Substitutions in an antibody Fv against a flavin reductase-like protein

The target is a flavin reductase-like domain-containing protein from Bacillota, possibly just one domain of it. The site combines a helical stretch and its flanking loops with a short piece of strand. All structures and binding outcomes here are computed predictions, and none comes from an assay.

Target: MAFRKISISELSFNPFDKIGKQWMLLTGGDSSSFNTMTASWGQLGVLWNKDVFTCYIRPNRYTYGFIEKGECFTASFFGEEFRQALSFCGSNSGRDCDKVKEAGLTPAEIGGCMAFEEAELVLVCRKLYSYDLQESGFLTDDGIPEKFFSKDPYHRAYISEITGVYVKE

Starting Fv: VH: QVQLVQSGAEVVKPGASVKVSCKASGYTFSEFIIHWVRQAPGQGLEWIGSIIDFLDLTNYAQKFQGRATLTVDTSISTAYMELSRLRSDDTAVYYCTRVVFVGLNITLVWGKGTTVTVSS VL: DIVMTQTPLSLSVTPGQPASISCKSSQSLYYEGGYYYLSWYLQKPGQSPQSLIYKASNRLSGVPDRFSGSGSGTDFTLKISRVEAEDVGVYYCGQVPADESTFGSGTKVEIK

Backbone model:
Amino acid sequence: MAFRKISISELSFNPFDKIGKQWMLLTGGDSSSFNTMTASWGQLGVLWNKDVFTCYIRPNRYTYGFIEKGECFTASFFGEEFRQALSFCGSNSGRDCDKVKEAGLTPAEIGGCMAFEEAELVLVCRKLYSYDLQESGFLTDDGIPEKFFSKDPYHRAYISEITGVYVKE
Amino acid sequence: QVQLVQSGAEVVKPGASVKVSCKASGYTFSEFIIHWVRQAPGQGLEWIGSIIDFLDLTNYAQKFQGRATLTVDTSISTAYMELSRLRSDDTAVYYCTRVVFVGLNITLVWGKGTTVTVSS
Amino acid sequence: DIVMTQTPLSLSVTPGQPASISCKSSQSLYYEGGYYYLSWYLQKPGQSPQSLIYKASNRLSGVPDRFSGSGSGTDFTLKISRVEAEDVGVYYCGQVPADESTFGSGTKVEIK
């Protein structure tokens, strides 16, 4: 299946559904060594006069090292027929098995970065800025730190320029 | 073999809350998916909600939205279900289940259940 | 949301005779890779439910081959070719994807 590069202005979706309900794979590394994880948190927008994608990765995830060290990463989105594959990739560490092969996904270089032939949409991202969420940054007492960070590390946020948008023909 | 060990039977008064625990006795209790299901006496299975650990996501059936709270403590491999503002019709056996993959195939491992009796 | 209706609600079977249980959903079930994510469970008296069949027709390891599942779309069937005493209990169909699950009303199977 071939991918076509499109402009950001051709995107037409609700990001709350696309990211939060459809989910995505975040993939880092290169053709010799890469890893992927299932994610449902992120933002799309404009910052520093660039089209940006922001994602959040806990440092204890196996994929963290691949995205932290890589020159680029991808966010890949899939049709509903891949829901089980996304659930599998989220439930299994790449450290313990070849999860990409087990999930029935075909690694492919898209826009110069690792992604998957089965994706319907791929965002190719270049990291611009990263920061760690901190307890001192919470401005309300809604219980968010207690719910998400009492037993798990704070996320590293990556503000990334979208350098390419690829859709399956 | 993974086993789910649930907390013991509870007798509670109407209006109170109950918190049922579900401890996994297996090697890896991370990046899991847990469902909670209940069964009132003589009735069928009723889904309460789920936890998808790798997304930090909790889902609830509409009937339980605002009354049920699903949490997890990965350090002790234990999931929890708390149900508030209990009524007599909340009397049931409460099960935790874990989704297990064999390849891409999903199966469930069931806990033994926790009997919750709501009586005045 | 999805409602799953099982028929019959109760079934009394002479040992060695076949049994058939229907599960109908209010809308088409989740489908991936040519398979419906419908499962069958058996709850024996005094026990928690246990899985029998996944993806509509696949038996789990250790499940006797007298159990078979079939169906598609909204209509699914569990068949027991020859009912034995150990098959007594309540049978449930259900769809259990990662985020939500739905269970059928249940079918009680008894030995006559």

Numbering runs sequentially along each chain. Antibody residues are labelled heavy-chain or light-chain, and all others belong to the target. Each mutant is compared with the parent sequence, meaning the best design so far.

1. For heavy-chain p.Ile106Gln with light-chain p.Glu32Trp, the model expects binding to fall. The CDR-H3 glutamine keeps the isoleucine's packing on Gln84 and adds a hydrogen bond. In CDR-L1, the tryptophan trades contact with Glu81 for Phe82, Gln84, Ala85 and Ala103. These contacts look reasonable and don't explain the drop. The parent stays.

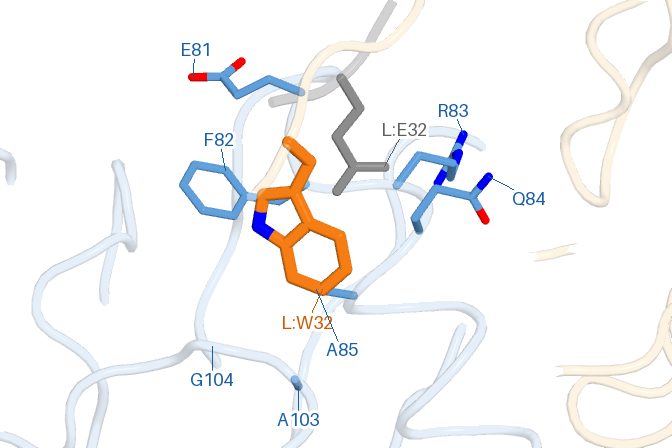
Light-chain p.Glu32Trp near Glu81, Phe82, Gln84 and Ala103, with the old side chain gray, the new one orange and target residues blue. The close-ups each come from a single predicted structure, whose polar contacts are dashed; the discussion ignores those that don't recur across predictions.

2. Next to the parent sequence, the mutant with heavy-chain p.Leu57Met and light-chain p.Pro97Tyr is predicted to bind better. Neither original residue has a steady contact. Now the flexible CDR-H2 methionine reaches Trp23, the CDR-L3 tyrosine lies against Gln84, and the backbone of light-chain Val96 hydrogen-bonds to Gln84. Either substitution could be responsible, and both carry forward.

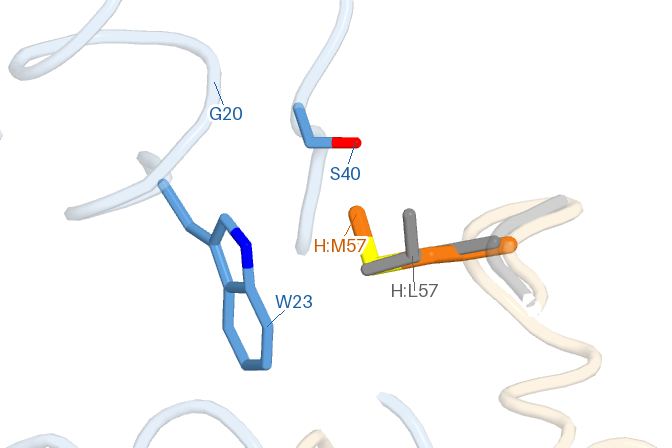
Heavy-chain p.Leu57Met with Gly20, Trp23 and Ser40.

3. Heavy-chain p.Leu104Val with light-chain p.Tyr37Phe probably binds about equally, going by the prediction. The shorter CDR-H3 side chain keeps Ala85 and Ala103 but exchanges Phe88 for Gln84. The CDR-L1 ring still meets Gln84 without its hydroxyl, which therefore seems dispensable. Heavy-chain Glu31 also gains a salt bridge to Arg61. The parent is retained.

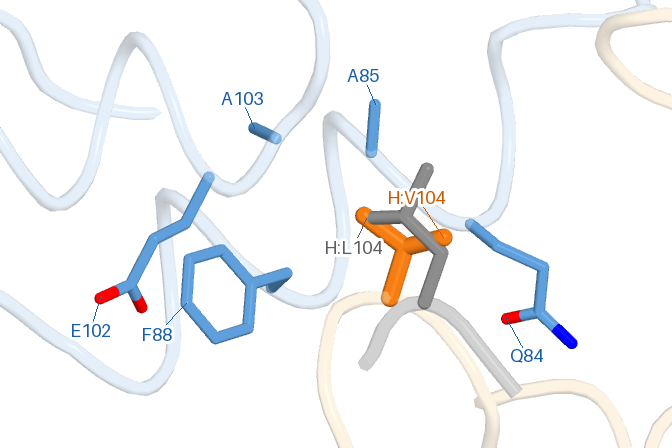
Heavy-chain p.Leu104Val with Gln84, Ala85, Phe88 and Ala103.

4. With heavy-chain p.Ile106Asp and light-chain p.Tyr30Gln, predicted binding falls. The aspartate replaces packing on Gln84 with a hydrogen bond. The CDR-L1 glutamine bonds to the Glu80 backbone and touches Glu81, where the tyrosine rested on Glu80. Desolvating a new charge or losing the ring may cost more than these bonds return. Neither substitution is kept.

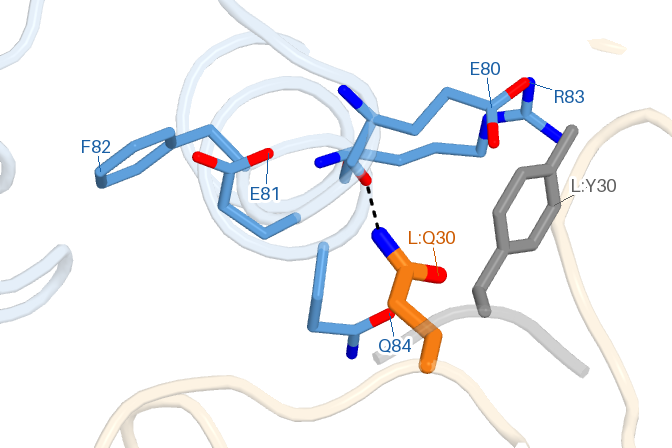
Light-chain p.Tyr30Gln with Glu80 and Glu81.

5. Compared with the parent, heavy-chain p.Met57Ile plus p.Thr58Val is expected to bind far worse. The isoleucine only grazes Trp23 and Ser40, and the valine loses the threonine's faint touch on Lys147. Like the earlier leucine, branched isoleucine seems to lack methionine's reach to Trp23, though the valine may share the blame. The parent stands.

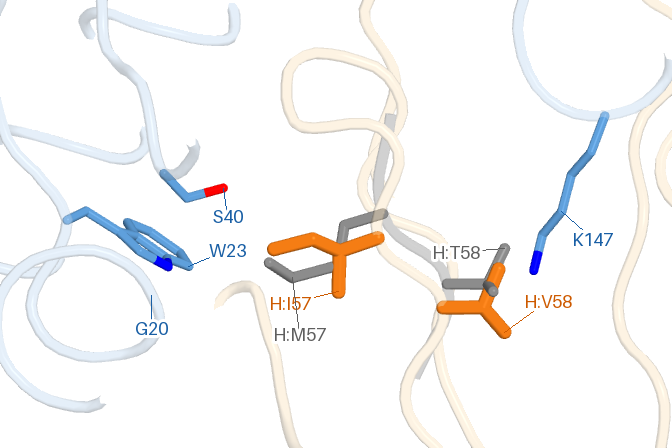
Heavy-chain p.Met57Ile and p.Thr58Val with Trp23, Ser40 and Lys147.

6. The mutant with light-chain p.Tyr31Gln and p.Tyr37Ile probably binds better, according to the model. Light-chain Tyr31 hardly reaches Glu81, whereas glutamine lies against Glu81 and Gln84 and hydrogen-bonds to the backbone of Glu80, Arg83 and Gln84. An amide suits such exposed backbone because it can both donate and accept. The isoleucine maintains contact with Gln84. Light-chain Glu32 gains a backbone-to-backbone bond with Glu81 and light-chain Glu100 a salt bridge to Arg83, while the light-chain Val96 bond disappears. This becomes the parent.

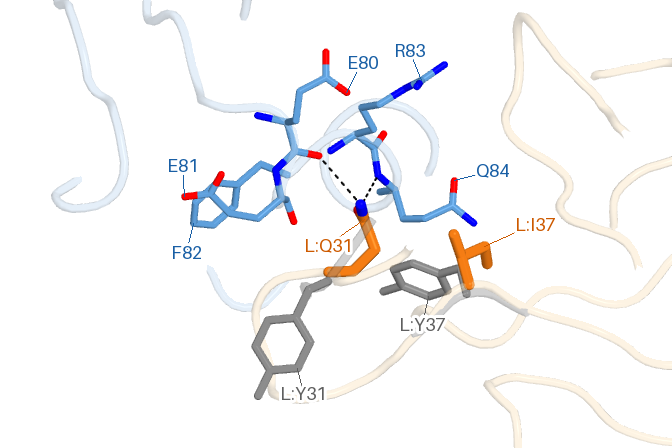
Light-chain p.Tyr31Gln and p.Tyr37Ile with Glu80, Glu81, Arg83 and Gln84, the old binder overlaid on the new pose.

7. For light-chain p.Tyr97Asn with p.Asp99Tyr, the model expects binding to fall sharply. The asparagine gives up the ring's contact with Arg83. The new tyrosine touches Trp23 and Arg83 and bonds to Glu80, but cannot replace the aspartate's salt bridge to Arg83. Light-chain Glu100 loses its bridge too, as does heavy-chain Asp73 with Lys151. Stripping Arg83 of its acidic partners is a plausible cause, and the pair is dropped.

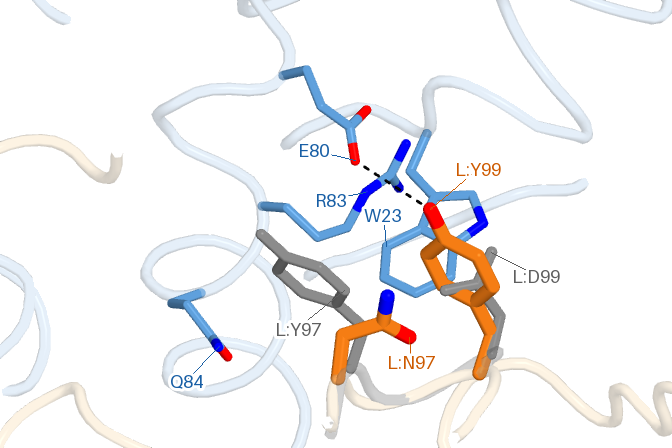
Light-chain p.Asp99Tyr and p.Tyr97Asn with Trp23, Glu80 and Arg83.

8. Next to the parent sequence, heavy-chain p.Phe54Ser with light-chain p.Tyr30Asn is predicted to bind much worse. The CDR-H2 phenylalanine covers Thr38, Ser87, Gly90 and Ser91, small residues that let a ring sit close. Serine keeps a backbone bond to Arg61 and adds a bond to the Gly90 backbone, but leaves that surface uncovered. The asparagine loses the tyrosine's contact with Glu81. Either missing ring could matter, and the parent stays.

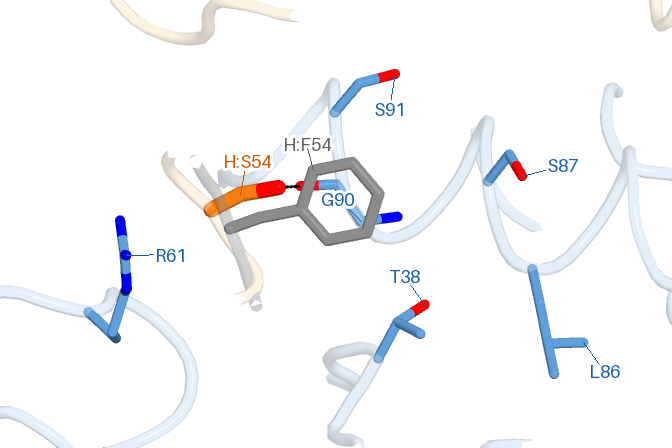
Heavy-chain p.Phe54Ser with Thr38, Arg61, Ser87, Gly90 and Ser91.

9. Heavy-chain p.Ile106Gln with light-chain p.Glu32Trp, now on the current parent, probably binds better by the model's estimate. The glutamine swaps packing for a hydrogen bond to Gln84. The tryptophan preserves the backbone bond to Glu81 and the contacts with Glu81 and Phe82, removes a negative charge beside Glu81, reaches Glu118 and bonds to the Gly104 backbone. The same pair lost in mutant 1, so the intervening substitutions presumably let the indole settle differently. Both carry forward.

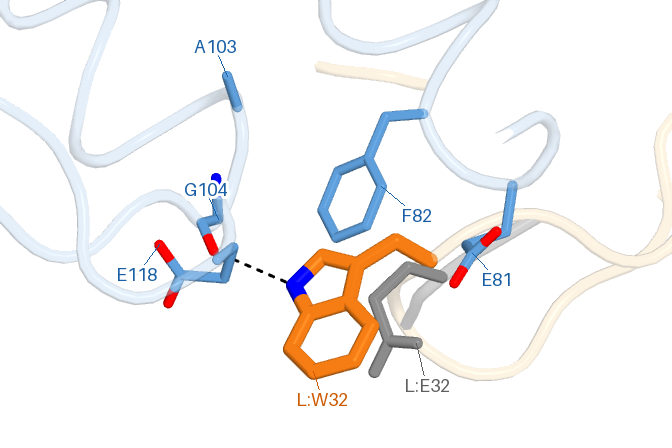
Light-chain p.Glu32Trp with Glu81, Phe82, Gly104 and Glu118.

10. With light-chain p.Tyr30Asp and p.Ile37Val, expected binding drops steeply. The aspartate loses the ring's contact with Glu81, and the shorter valine only brushes Gln84. Light-chain Gln31 also loses its bonds to the Glu80 and Arg83 backbone. The tyrosine and isoleucine may help hold CDR-L1 in place, and an acid is a poor match for Glu80 and Glu81. The parent is unchanged.

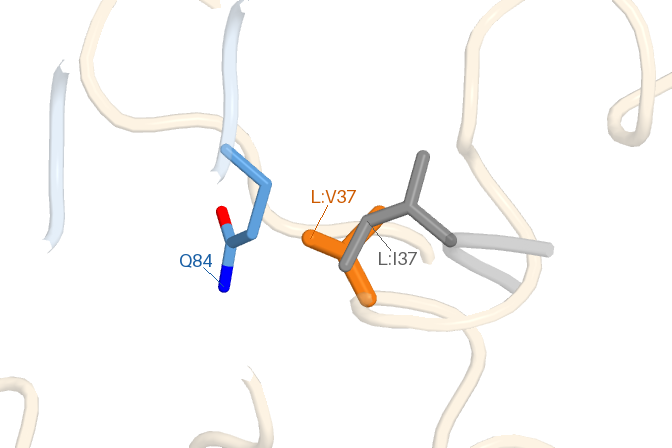
Light-chain p.Ile37Val with Gln84.

11. Against the parent, heavy-chain p.Thr58Asp with light-chain p.Asp99Glu is predicted to bind about equally well. The previously idle CDR-H2 position gains a salt bridge to Lys147, and the glutamate reproduces the aspartate's contacts with Trp23 and Arg83. Heavy-chain Glu31 bridges to Arg61, while light-chain Glu100 lets go of Arg83. These changes may cancel, or exposed ion pairs may simply add little. Neither substitution is adopted.

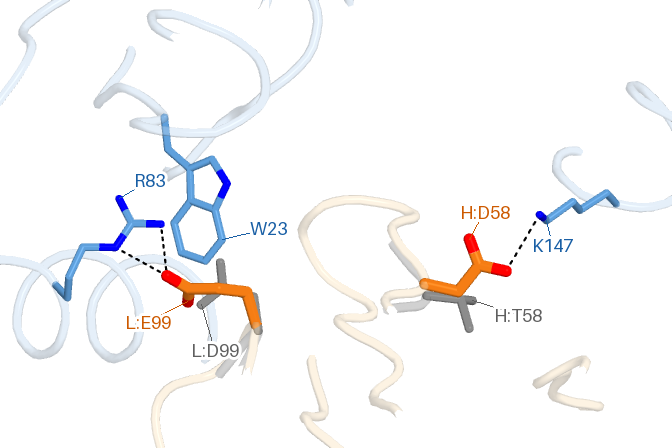
Light-chain p.Asp99Glu and heavy-chain p.Thr58Asp with Trp23, Arg83 and Lys147.

12. The mutant with heavy-chain p.Glu31Tyr and light-chain p.Gln31Phe probably binds far worse, the model suggests. The CDR-H1 tyrosine extends contact from Ser91 to Arg61 and Ser93. The phenylalanine still touches Gln84, but its ring cannot make the glutamine's hydrogen bonds to the target backbone, which looks like the larger loss. Light-chain Trp32 also loses its bond to Gly104, and light-chain Glu100 its salt bridge. The parent stays.

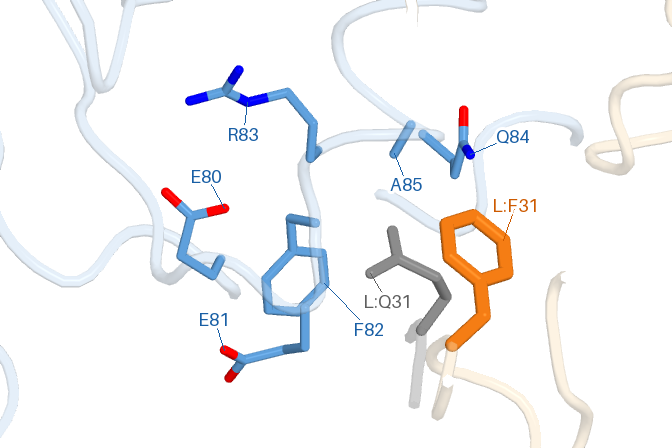
Light-chain p.Gln31Phe with Glu80, Glu81, Arg83 and Gln84.

13. For heavy-chain p.Phe54Asn with light-chain p.Tyr97Trp, the model expects binding to fall a long way. Much like serine, asparagine bonds to Arg61 and Gly90 but abandons the ring's packing. The tryptophan keeps Arg83 and loses Gln84, while light-chain Trp32 lets go of Gly104 and Glu118. Both polar replacements for heavy-chain Phe54 fare badly, suggesting that its packing matters, although neither is tested alone. The pair is dropped.

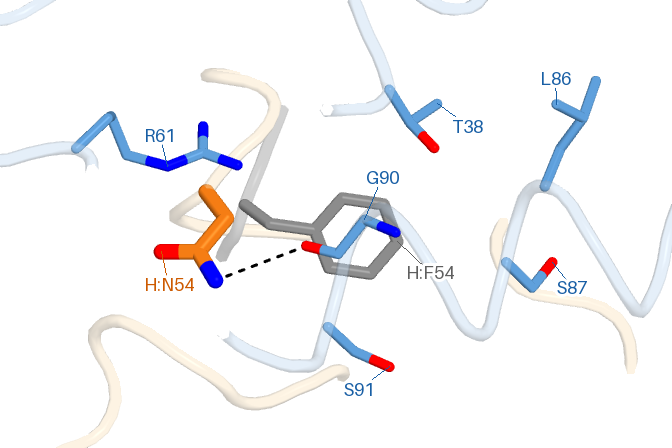
Heavy-chain p.Phe54Asn with Thr38, Arg61, Ser87, Gly90 and Ser91.

14. Next to the parent sequence, heavy-chain p.Leu55Tyr plus p.Phe101Arg is predicted to bind far worse. In the parent, the CDR-H2 leucine nestles against Trp23, Thr38, Ala39 and Ser40, and the CDR-H3 phenylalanine against Ser87, Phe88 and Ser91. The mutant cannot be placed reliably, so its contacts are unknown. Crowding by tyrosine or burial of arginine's charge is only a guess. Neither is kept.

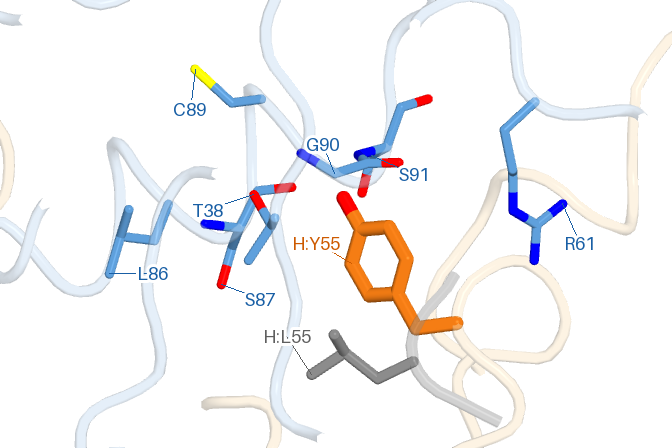
Heavy-chain p.Leu55Tyr with Thr38, Ser87, Gly90 and Ser91, the mutant overlaid on the earlier design's pose.

The best design is mutant 9, carrying heavy-chain p.Leu57Met and p.Ile106Gln and light-chain p.Tyr31Gln, p.Glu32Trp, p.Tyr37Ile and p.Pro97Tyr. It is predicted to bind far better than the start, with a confidently modelled interface.

Final Fv: VH: QVQLVQSGAEVVKPGASVKVSCKASGYTFSEFIIHWVRQAPGQGLEWIGSIIDFLDMTNYAQKFQGRATLTVDTSISTAYMELSRLRSDDTAVYYCTRVVFVGLNQTLVWGKGTTVTVSS VL: DIVMTQTPLSLSVTPGQPASISCKSSQSLYQWGGYYILSWYLQKPGQSPQSLIYKASNRLSGVPDRFSGSGSGTDFTLKISRVEAEDVGVYYCGQVYADESTFGSGTKVEIK

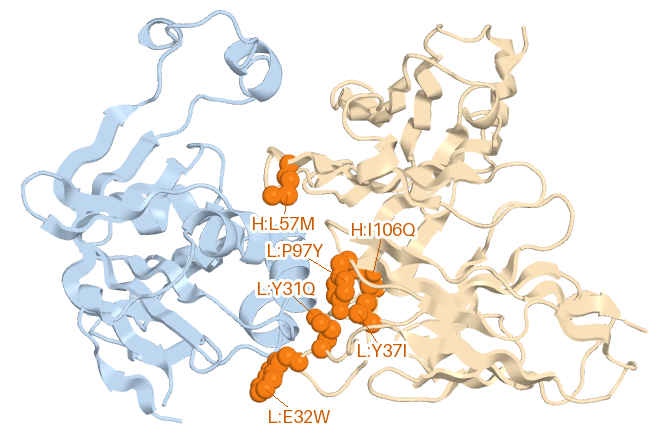
The final complex, with the target pale blue, the binder pale orange and side chains that differ from the start as orange spheres.

So what does this target want? Since substitutions come in pairs, individual preferences are inferences. On the heavy-chain side, the predictions favor nonpolar cover: Phe54 and Phe101 over the surface around Ser87 and Ser91, Leu55 and Met57 on Trp23, and leucine or valine at 104 against Ala103. Heavy-chain Asp56 and Asp73 pair with Arg58 and Lys151 in the final model, though neither is varied.

Along Glu80 to Gln84, they favor an amide at light-chain 31 to bond with the backbone, supported by light-chain Tyr30, Ile37 and Tyr97, with aspartate or glutamate at light-chain 99 facing Arg83. Light-chain Trp32 and heavy-chain Gln106 help together only once the other substitutions are in place. The predictions argue against trading well-seated rings for small polar residues, shortening side chains that only just reach, and giving up the backbone bonds or the charge pairing at Arg83 in exchange for bulk.